The binder covered a largely helical surface of an archaeal XRE family transcriptional regulator. The helices presented a hydrophobic patch of isoleucine, alanine and leucine side chains bordered by arginines, and an adjoining loop carried a lysine, a tyrosine and exposed backbone groups. The binder was a nanobody (VHH) of 121 residues, numbered here sequentially along the chain rather than by an antibody scheme.

Target sequence: MKDQLREKIAGEITLSQDAGKTIRKWREEFHVSQQDLAEYMGVSPSMISDYESGRRKSPGIAIVRRIVDSLIELDEMSGGTVLKKFGLDKKHDCVTHIAEFSSSISIDDFLKAIDAEPLNDIFDSERHIHGYTIIDSLKAITSLSSFDYLQIYGWSSERALIFSGVKYGRSPMIAIRAHPLKPSMVAYLSPEQVDPLAIRLATLENIPLVKITLPVSILVDRLSKFE

Starting design: ELQLVESGGGLVQAGGSLTVSCAASGFTLRNRLVGWSRQAPGKERELVAGILRDIDLGYADTVKGRFTISRDNAKNTLYLQMNSLKPEDTAMYYCARLHLDGGDDEDKDYWGQGTQVTVSG

Co-folded model of the target and the binder:
Amino acid sequence: MKDQLREKIAGEITLSQDAGKTIRKWREEFHVSQQDLAEYMGVSPSMISDYESGRRKSPGIAIVRRIVDSLIELDEMSGGTVLKKFGLDKKHDCVTHIAEFSSSISIDDFLKAIDAEPLNDIFDSERHIHGYTIIDSLKAITSLSSFDYLQIYGWSSERALIFSGVKYGRSPMIAIRAHPLKPSMVAYLSPEQVDPLAIRLATLENIPLVKITLPVSILVDRLSKFE
Amino acid sequence: ELQLVESGGGLVQAGGSLTVSCAASGFTLRNRLVGWSRQAPGKERELVAGILRDIDLGYADTVKGRFTISRDNAKNTLYLQMNSLKPEDTAMYYCARLHLDGGDDEDKDYWGQGTQVTVSG
Repeated sequence: MKDQLREKIAGEITLSQDAGKTIRKWREEFHVSQQDLAEYMGVSPSMISDYESGRRKSPGIAIVRRIVDSLIELDEMSGGTVLKKFGLDKKHDCVTHIAEFSSSISIDDFLKAIDAEPLNDIFDSERHIHGYTIIDSLKAITSLSSFDYLQIYGWSSERALIFSGVKYGRSPMIAIRAHPLKPSMVAYLSPEQVDPLAIRLATLENIPLVKITLPVSILVDRLSKFE
Repeated sequence: ELQLVESGGGLVQAGGSLTVSCAASGFTLRNRLVGWSRQAPGKERELVAGILRDIDLGYADTVKGRFTISRDNAKNTLYLQMNSLKPEDTAMYYCARLHLDGGDDEDKDYWGQGTQVTVSG
């Protein structure tokens, strides 16, 4: 979403017949002074002034990128007011799918339905699954807040958390260990290489950790029979 | 420049104790996933213990109950207290900054040069 605004501003500057005027327009829209922009960029204020006035013509592509990125970053640091105004504030929803089962099912039935491969020895046939959440690990920033973390459980922590986009799996398990609310189990969807730290953390938390290699669409289709 | 400098290794008799330390520069230890790994002759590196801010990442089963990781934020220094040492604890001990998925670490772990711990006896 930030990339859409970034592309729009950069394109407008690049295609403008008066790039300096367009740079000034966007800097003022972001409520950033020439001095603050220059300080953030590590350049002199006269450099910004020269581009805006046209004394320094045609800014290079690298300069345009730095200006655009700096305006967006400064807005984020001050609460994202301009990003919100354009409806482009960061959508912190890392949940790609969430579902509730019509009744709880055993972990054994769940694991069979998803062709799960165990990654640790934590197994308890008394565990039950009331639903599942598929989470994009690349969007689920390594510092998930307690509030954002509660949103992934819906109404019940008796659920499977399924992480997609996992390379090594360190970050998902650290986030789970840091938070007091624990899932019934964790799954990694097509990980590149599961790191021993991830397995250690899951084991310390007494949480079954499994690997799934199914495409997401097939996974969702198979689990829909329990909904 | 990121640097991790280990010290405090040496020769210790079985049953003894030793503390190794790691002075870090170029980053703040508290803000990163950091820990101790070891590599015995002919074996792969093994993560012994780790810490991120206030989150304890546990210990390898082979050292649990005997080793303690700690951090001095004022000195930006990481420690590993090793008690009840055994000959199988003989290894090169490395301080590490470990990457996090999706972080700005570029999927890279950073290692010091290591400090040798030799347990005789």

In the starting design, binder Leu33 in CDR1 lay against target Ile174, and framework Leu47 met target Leu197 and Arg200. From CDR2, Ile55 and Leu57 covered target Arg177, Ala178, Leu197 and Leu201, while Asp56 made a backbone hydrogen bond to target Arg177. In CDR3, His99 and Asp101 engaged the target stretch from Tyr168 to Ser171, and Asp107 and Asp109 formed salt bridges with target Lys167 and Arg170, respectively.

All structures and binding changes came from a computational model, and none was measured. Each candidate was made by mutating the binder in the best design so far and was compared with that design.

## Candidate 1: Asp56→Leu + Asp101→Leu

The predicted grip of the Asp56→Leu + Asp101→Leu variant on the target was far looser than before. Binder Asp56 had made a backbone hydrogen bond to target Arg177, and binder Asp101 had bonded to target Gly169 and Ser171. The variant could not be placed reliably on the target. Leucine's side chain cannot accept hydrogen bonds, which may have mattered at position 101, but the two effects were not separable. The starting design was retained.

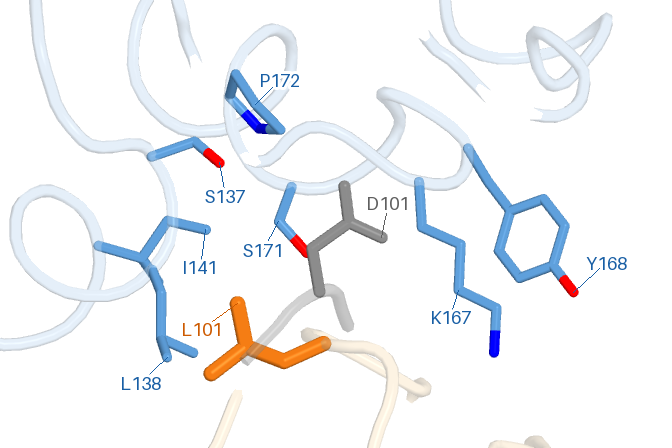
Binder Asp101→Leu, with the old side chain in gray, the new one in orange and target residues, including Lys167, Tyr168 and Ser171, in blue. These views use one predicted model apiece and draw its polar contacts as dashes; the discussion ignores those that don't recur across predictions.

## Candidate 2: Leu52→Tyr

Modelled binding after Leu52→Tyr was stronger. Leucine at this CDR2 position had only grazed target Ile174, whereas tyrosine packed against it. The longer, flat side chain probably covered hydrophobic surface that leucine could scarcely reach. The mutation was carried forward.

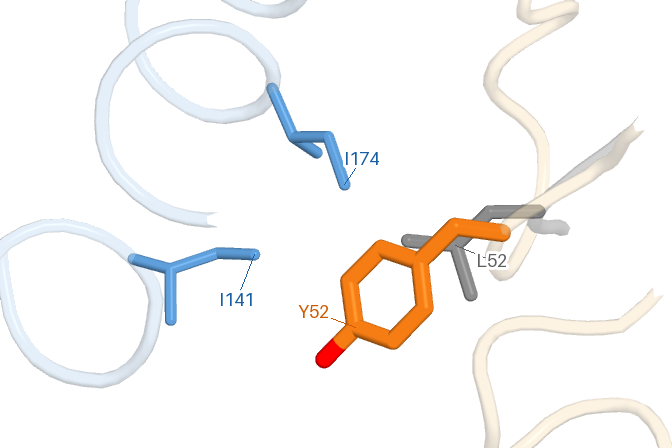
Binder Leu52→Tyr beside target Ile141 and Ile174.

## Candidate 3: Leu33→Tyr + His99→Asp

Against Leu33→Tyr + His99→Asp, the best design so far was predicted to remain the better binder. Binder Tyr33 kept leucine's contacts with target Ile174 and Leu197 and also reached target Arg170. Binder Asp99 gained a salt bridge with target Lys167 but lacked histidine's side-chain hydrogen bond to target Arg170. Elsewhere, binder Leu57 lost target Leu197, and binder Asp107 no longer packed against target Lys167. The new contacts may thus have come at the expense of existing ones, and neither mutation was kept.

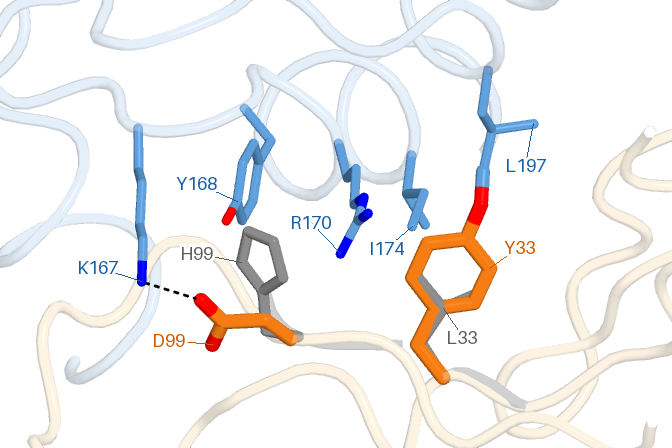
Binder Leu33→Tyr + His99→Asp with target Lys167, Tyr168, Arg170, Ile174 and Leu197, the old binder overlaid on the new pose.

## Candidate 4: Ile55→Leu

The computed effect of Ile55→Leu on binding was roughly neutral. Both isomers rested against target Arg177 and Ala178, suggesting that this CDR2 position tolerated a change in branching. Binder Asp101 lost hydrogen bonds to the backbone of target Tyr168 and Gly169, without an evident net cost. Ile55 stayed.

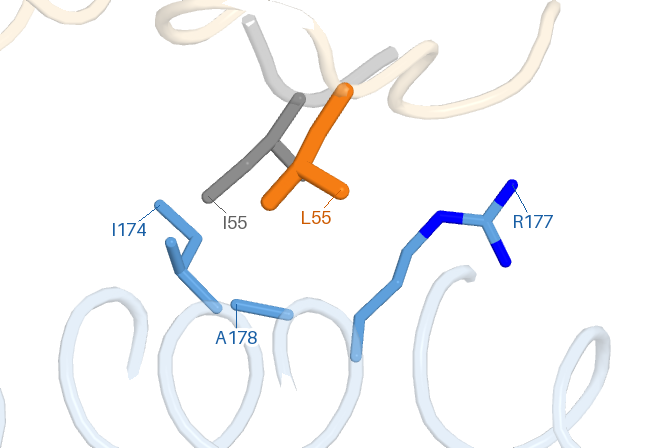
Binder Ile55→Leu near target Ile174, Arg177 and Ala178.

## Candidate 5: Asp101→Arg + Asp109→Glu

Predicted affinity for the Asp101→Arg + Asp109→Glu variant went down. Binder Glu109 preserved the salt bridge with target Arg170. Binder Arg101, however, lay against target Leu138 and gave up aspartate's hydrogen bonds to target Lys167, Tyr168, Gly169 and Ser171. The salt bridge between binder Asp107 and target Lys167 also disappeared. Charge reversal beside a basic loop seemed the likelier cause, although it was not isolated. The pair was discarded.

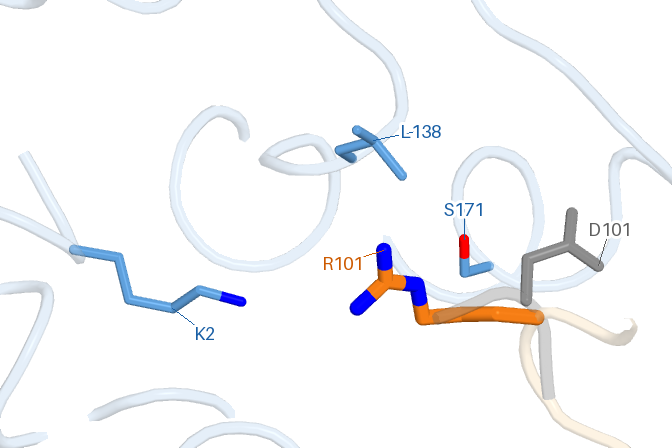
Binder Asp101→Arg with target Lys2, Leu138 and Ser171, the old binder overlaid on the new pose.

## Candidate 6: Tyr59→Gln + Asp101→Glu

Placed in the best design so far, Tyr59→Gln + Asp101→Glu shifted predicted binding favorably. Position 59 in CDR2 made only marginal contact with target Arg200, before and after. Binder Glu101 hydrogen-bonded along the target backbone from Lys167 through Ser171, bonded to the side chain of that serine, and nestled against the loop. Binder Leu57 also gained contact with target Ile174.

Glutamate's extra methylene plausibly carried the carboxylate closer to where the target loop entered a helix, a setting in which free backbone NH groups commonly welcome a negative charge. Neither mutation was tested alone, and both were carried forward.

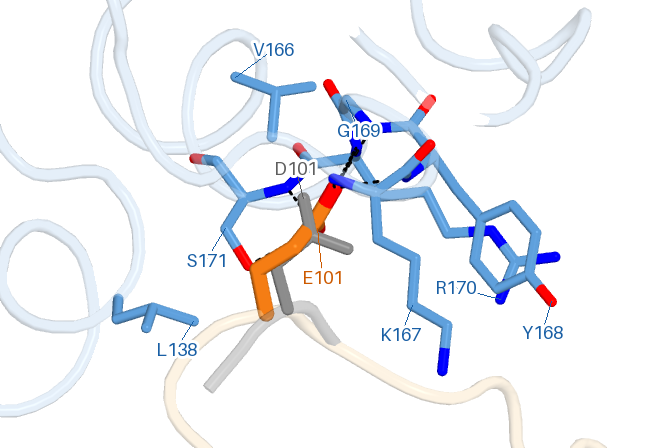
Binder Asp101→Glu with target Leu138 and the stretch from Val166 to Ser171.

## Candidate 7: Leu33→Gln + Leu57→Val

The Leu33→Gln + Leu57→Val variant was predicted to hold the target much more loosely. Both binder leucines had touched target Ile174, and Leu57 had also covered target Leu197 and Leu201. No dependable binding arrangement emerged for the variant. Making one side chain polar and shortening the other may have left the hydrophobic patch poorly covered. Both leucines were retained.

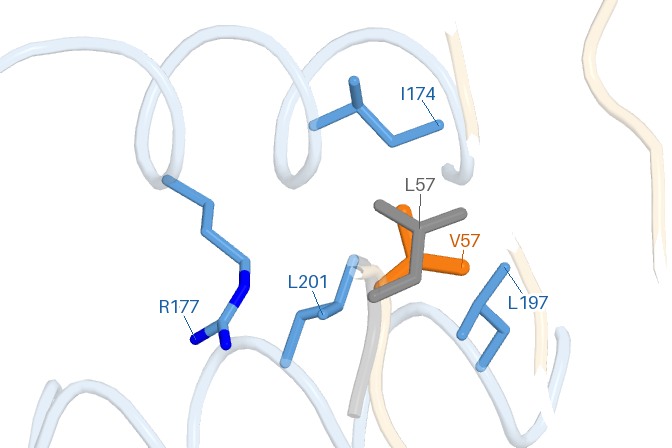
Binder Leu57→Val with target Ile174, Arg177, Leu197 and Leu201, the variant overlaid on the earlier design's pose.

## Candidate 8: Gln59→Glu

Computed binding after Gln59→Glu was about the same. Like glutamine, glutamate merely brushed target Arg200, and no salt bridge formed. An opposite charge nearby apparently offered little without close contact. Gln59 stayed.

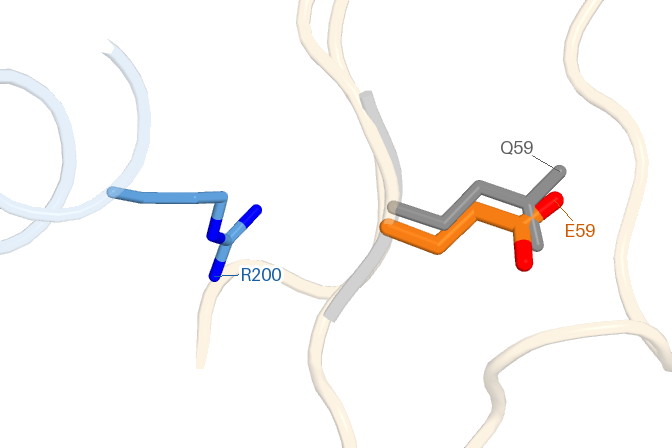
Binder Gln59→Glu beside target Arg200.

## Candidate 9: Leu33→Trp + Gln59→Asp

Compared with Leu33→Trp + Gln59→Asp, the best design so far was expected to be much the better binder. Binder Trp33 extended beyond target Ile174 to Arg170, Leu197 and Leu201, and binder Asp59 made a backbone hydrogen bond to target Arg200. Binder Leu57 lost target Leu197, as it had in the candidate containing Tyr33. A large ring at position 33 may have crowded that leucine, although both candidates carried a second mutation. The pair was dropped.

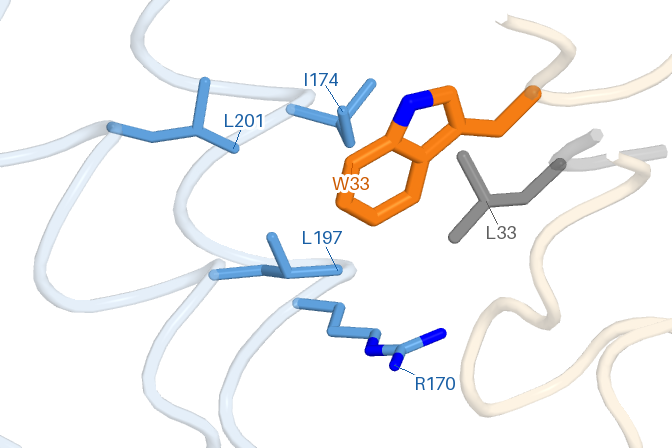
Binder Leu33→Trp with target Arg170, Ile174, Leu197 and Leu201.

## Candidate 10: Leu57→Trp

The effect of Leu57→Trp was a large reduction in modelled binding. Tryptophan touched target Ile174, Leu197 and Leu201 just as leucine had, so the contacts did not explain the loss. The rigid indole may have fitted poorly into a space suited to leucine, which was kept.

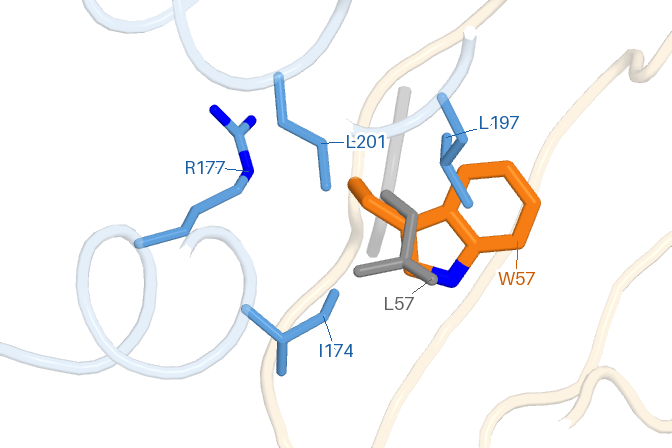
Binder Leu57→Trp among target Ile174, Arg177, Leu197 and Leu201.

## Candidate 11: Gly58→Arg + Gly102→Tyr

Predicted affinity for the Gly58→Arg + Gly102→Tyr variant fell sharply. Both glycines, in CDR2 and CDR3 respectively, had made only glancing contacts, and their replacements did little more: Arg58 skimmed target Leu204, and Tyr102 skimmed target Lys167. The binder shifted, losing the hydrogen bonds from its Leu47 to target Arg200 and from its Glu101 to the side chain of target Ser171. Its Leu57 also left target Leu197. Added bulk at either position may have forced the movement, and both glycines were retained.

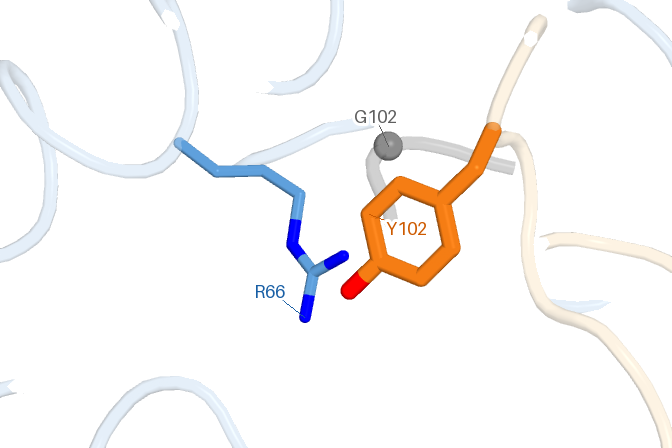
Binder Gly102→Tyr with target Arg66, the old binder overlaid on the new pose.

## Candidate 12: Asp56→Leu + Glu101→Arg

Introducing Asp56→Leu + Glu101→Arg caused a large unfavorable shift in computed binding. Binder Asp56 had bonded through its backbone to target Arg177, and binder Glu101 had held the target stretch from Lys167 to Ser171. The variant's placement was too uncertain to assign new contacts. The outcome fitted a preference for an acid at position 101, but Asp56→Leu could also have contributed, as in candidate 1. Neither mutation was adopted.

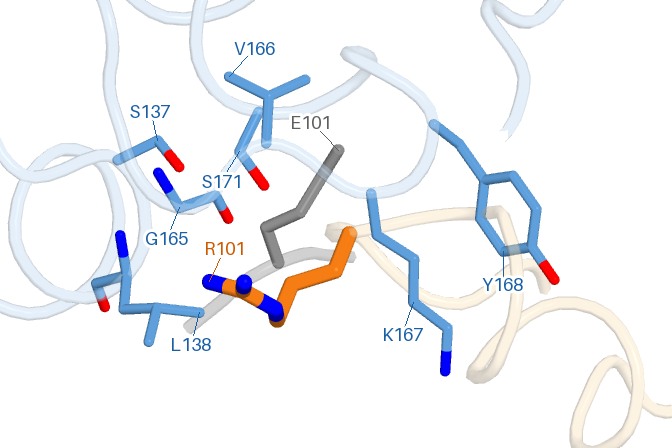
Binder Glu101→Arg with target residues including Lys167, Tyr168 and Ser171, the variant overlaid on the earlier design's pose.

## Candidate 13: His99→Gly

The modelled grip of the His99→Gly variant was tighter than before. Glycine gave up histidine's packing against target Tyr168 and kept the backbone hydrogen bond to target Arg170, so these contacts did not account for the gain. Removing the side chain may have relieved crowding or let CDR3 settle more easily. The mutation was carried forward.

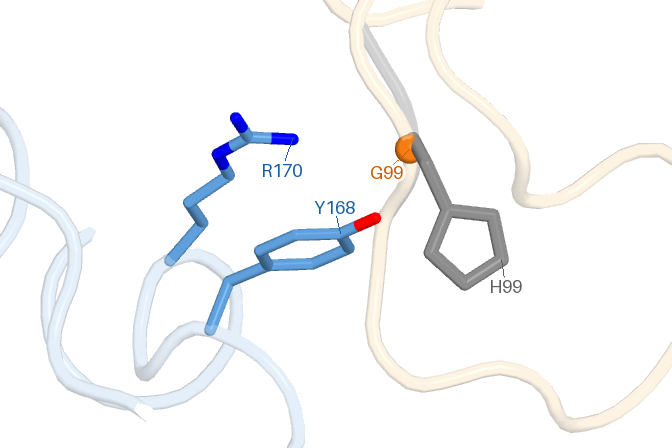
Binder His99→Gly beside target Tyr168 and Arg170.

## Candidate 14: Gly58→Lys

Predicted binding after Gly58→Lys was far weaker. Lysine pressed against target Arg177 and Leu204, which glycine had hardly reached. Meanwhile, target Arg170 lost its packing with binder Leu33 and its backbone hydrogen bond with binder Glu101. Consistent with candidate 11, a long cationic side chain appeared unsuited to position 58, whether through bulk or repulsion from nearby target arginines. Gly58 stayed.

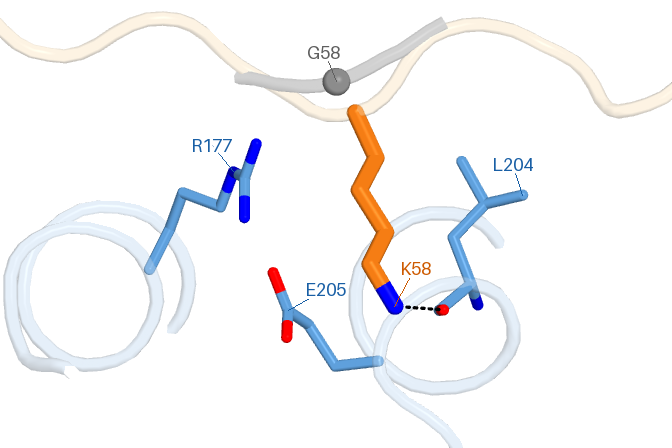
Binder Gly58→Lys with target Arg177, Leu204 and Glu205, the old binder overlaid on the new pose.

## Candidate 15: Leu33→Arg + Leu98→Asp

Set against Leu33→Arg + Leu98→Asp, the best design so far was predicted to bind far better. Binder Leu33 had lain against target Arg170, Ile174 and Leu197, while Leu98 in CDR3 had only a faint contact with target Arg170. The model found no convincing position for the variant. Arg33 would presumably have brought a positive charge onto hydrophobic surface beside a target arginine, and Asp98 might have disturbed CDR3. Both mutations were set aside.

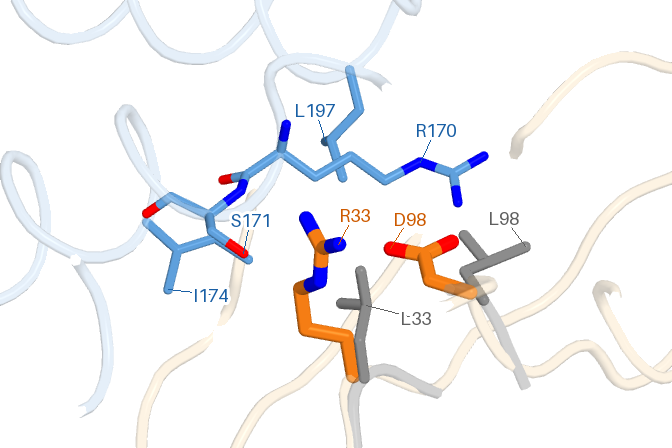
Binder Leu33→Arg + Leu98→Asp with target Arg170, Ser171, Ile174 and Leu197, the variant overlaid on the earlier design's pose.

## Candidate 16: Leu57→Ile

The computed effect of Leu57→Ile was a large reduction in binding. Isoleucine kept target Leu197 but lost target Ile174 and Leu201, and binder Leu33 parted from target Arg170. Because the isomers share size and hydrophobic character, shape was the likely cause: branching next to the backbone seemed to keep isoleucine from spanning the patch. Leu57 was retained.

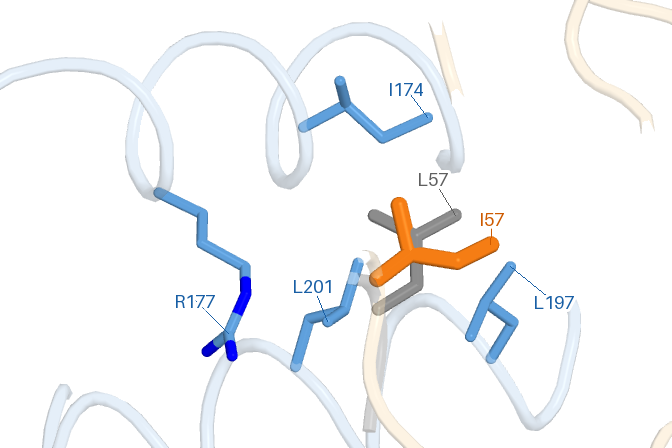
Binder Leu57→Ile among target Ile174, Arg177, Leu197 and Leu201.

## Candidate 17: Tyr52→Phe

Predicted affinity for the Tyr52→Phe variant stayed about the same. Phenylalanine maintained the contact with target Ile174 and added one with target Ile141. The ring, rather than the hydroxyl, therefore appeared to supply the advantage over leucine at this position. Tyr52 stayed.

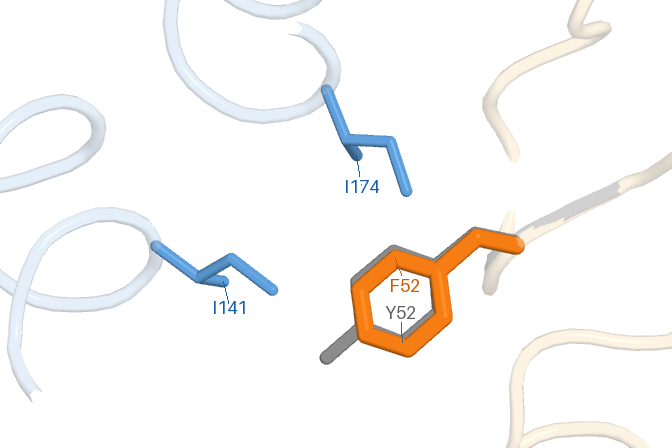
Binder Tyr52→Phe beside target Ile141 and Ile174.

## Overall design and target preferences

Candidate 13 was the best design overall. It combined Leu52→Tyr + Tyr59→Gln + His99→Gly + Asp101→Glu and was predicted to bind far better than the starting design, with moderate confidence in the modelled interface.

Final design: ELQLVESGGGLVQAGGSLTVSCAASGFTLRNRLVGWSRQAPGKERELVAGIYRDIDLGQADTVKGRFTISRDNAKNTLYLQMNSLKPEDTAMYYCARLGLEGGDDEDKDYWGQGTQVTVSG

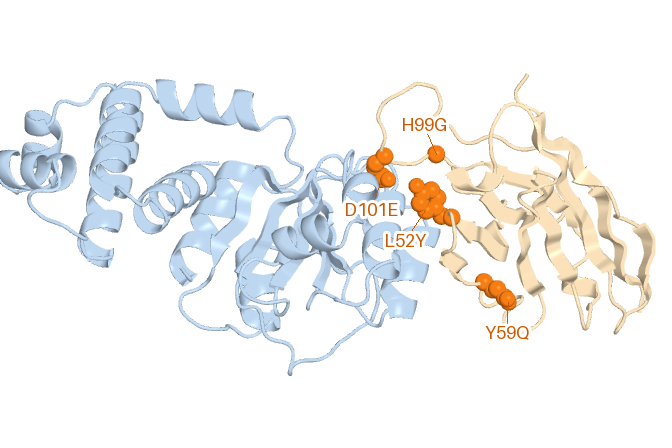
The whole final complex, with the target in pale blue, the binder in pale orange and the side chains that differ from the start as orange spheres.

On the hydrophobic patch formed by target Ile174, Leu197 and Leu201, the predictions favored leucine at binder positions 33 and 57 and an aromatic ring at position 52. Along target Lys167 to Ser171, they favored an acid at binder position 101, with glutamate in the best designs, and glycine at position 99. Binder Leu47, the backbone of Asp56 and the salt bridge from Asp109 to target Arg170 supported these regions, though their contributions were not isolated. Binder position 55 accepted isoleucine or leucine, and position 59 glutamine or glutamate.

The predictions disfavored bulky or β-branched replacements for binder Leu57 and long basic side chains in place of Gly58. On the evidence of paired mutations only, they also disfavored aromatic, polar or charged residues at position 33 and loss of the acid at position 101. Overall, they favored closely fitting hydrophobic side chains on the target's helices and a carboxylate against its loop backbone over larger residues that simply touched more of the surface.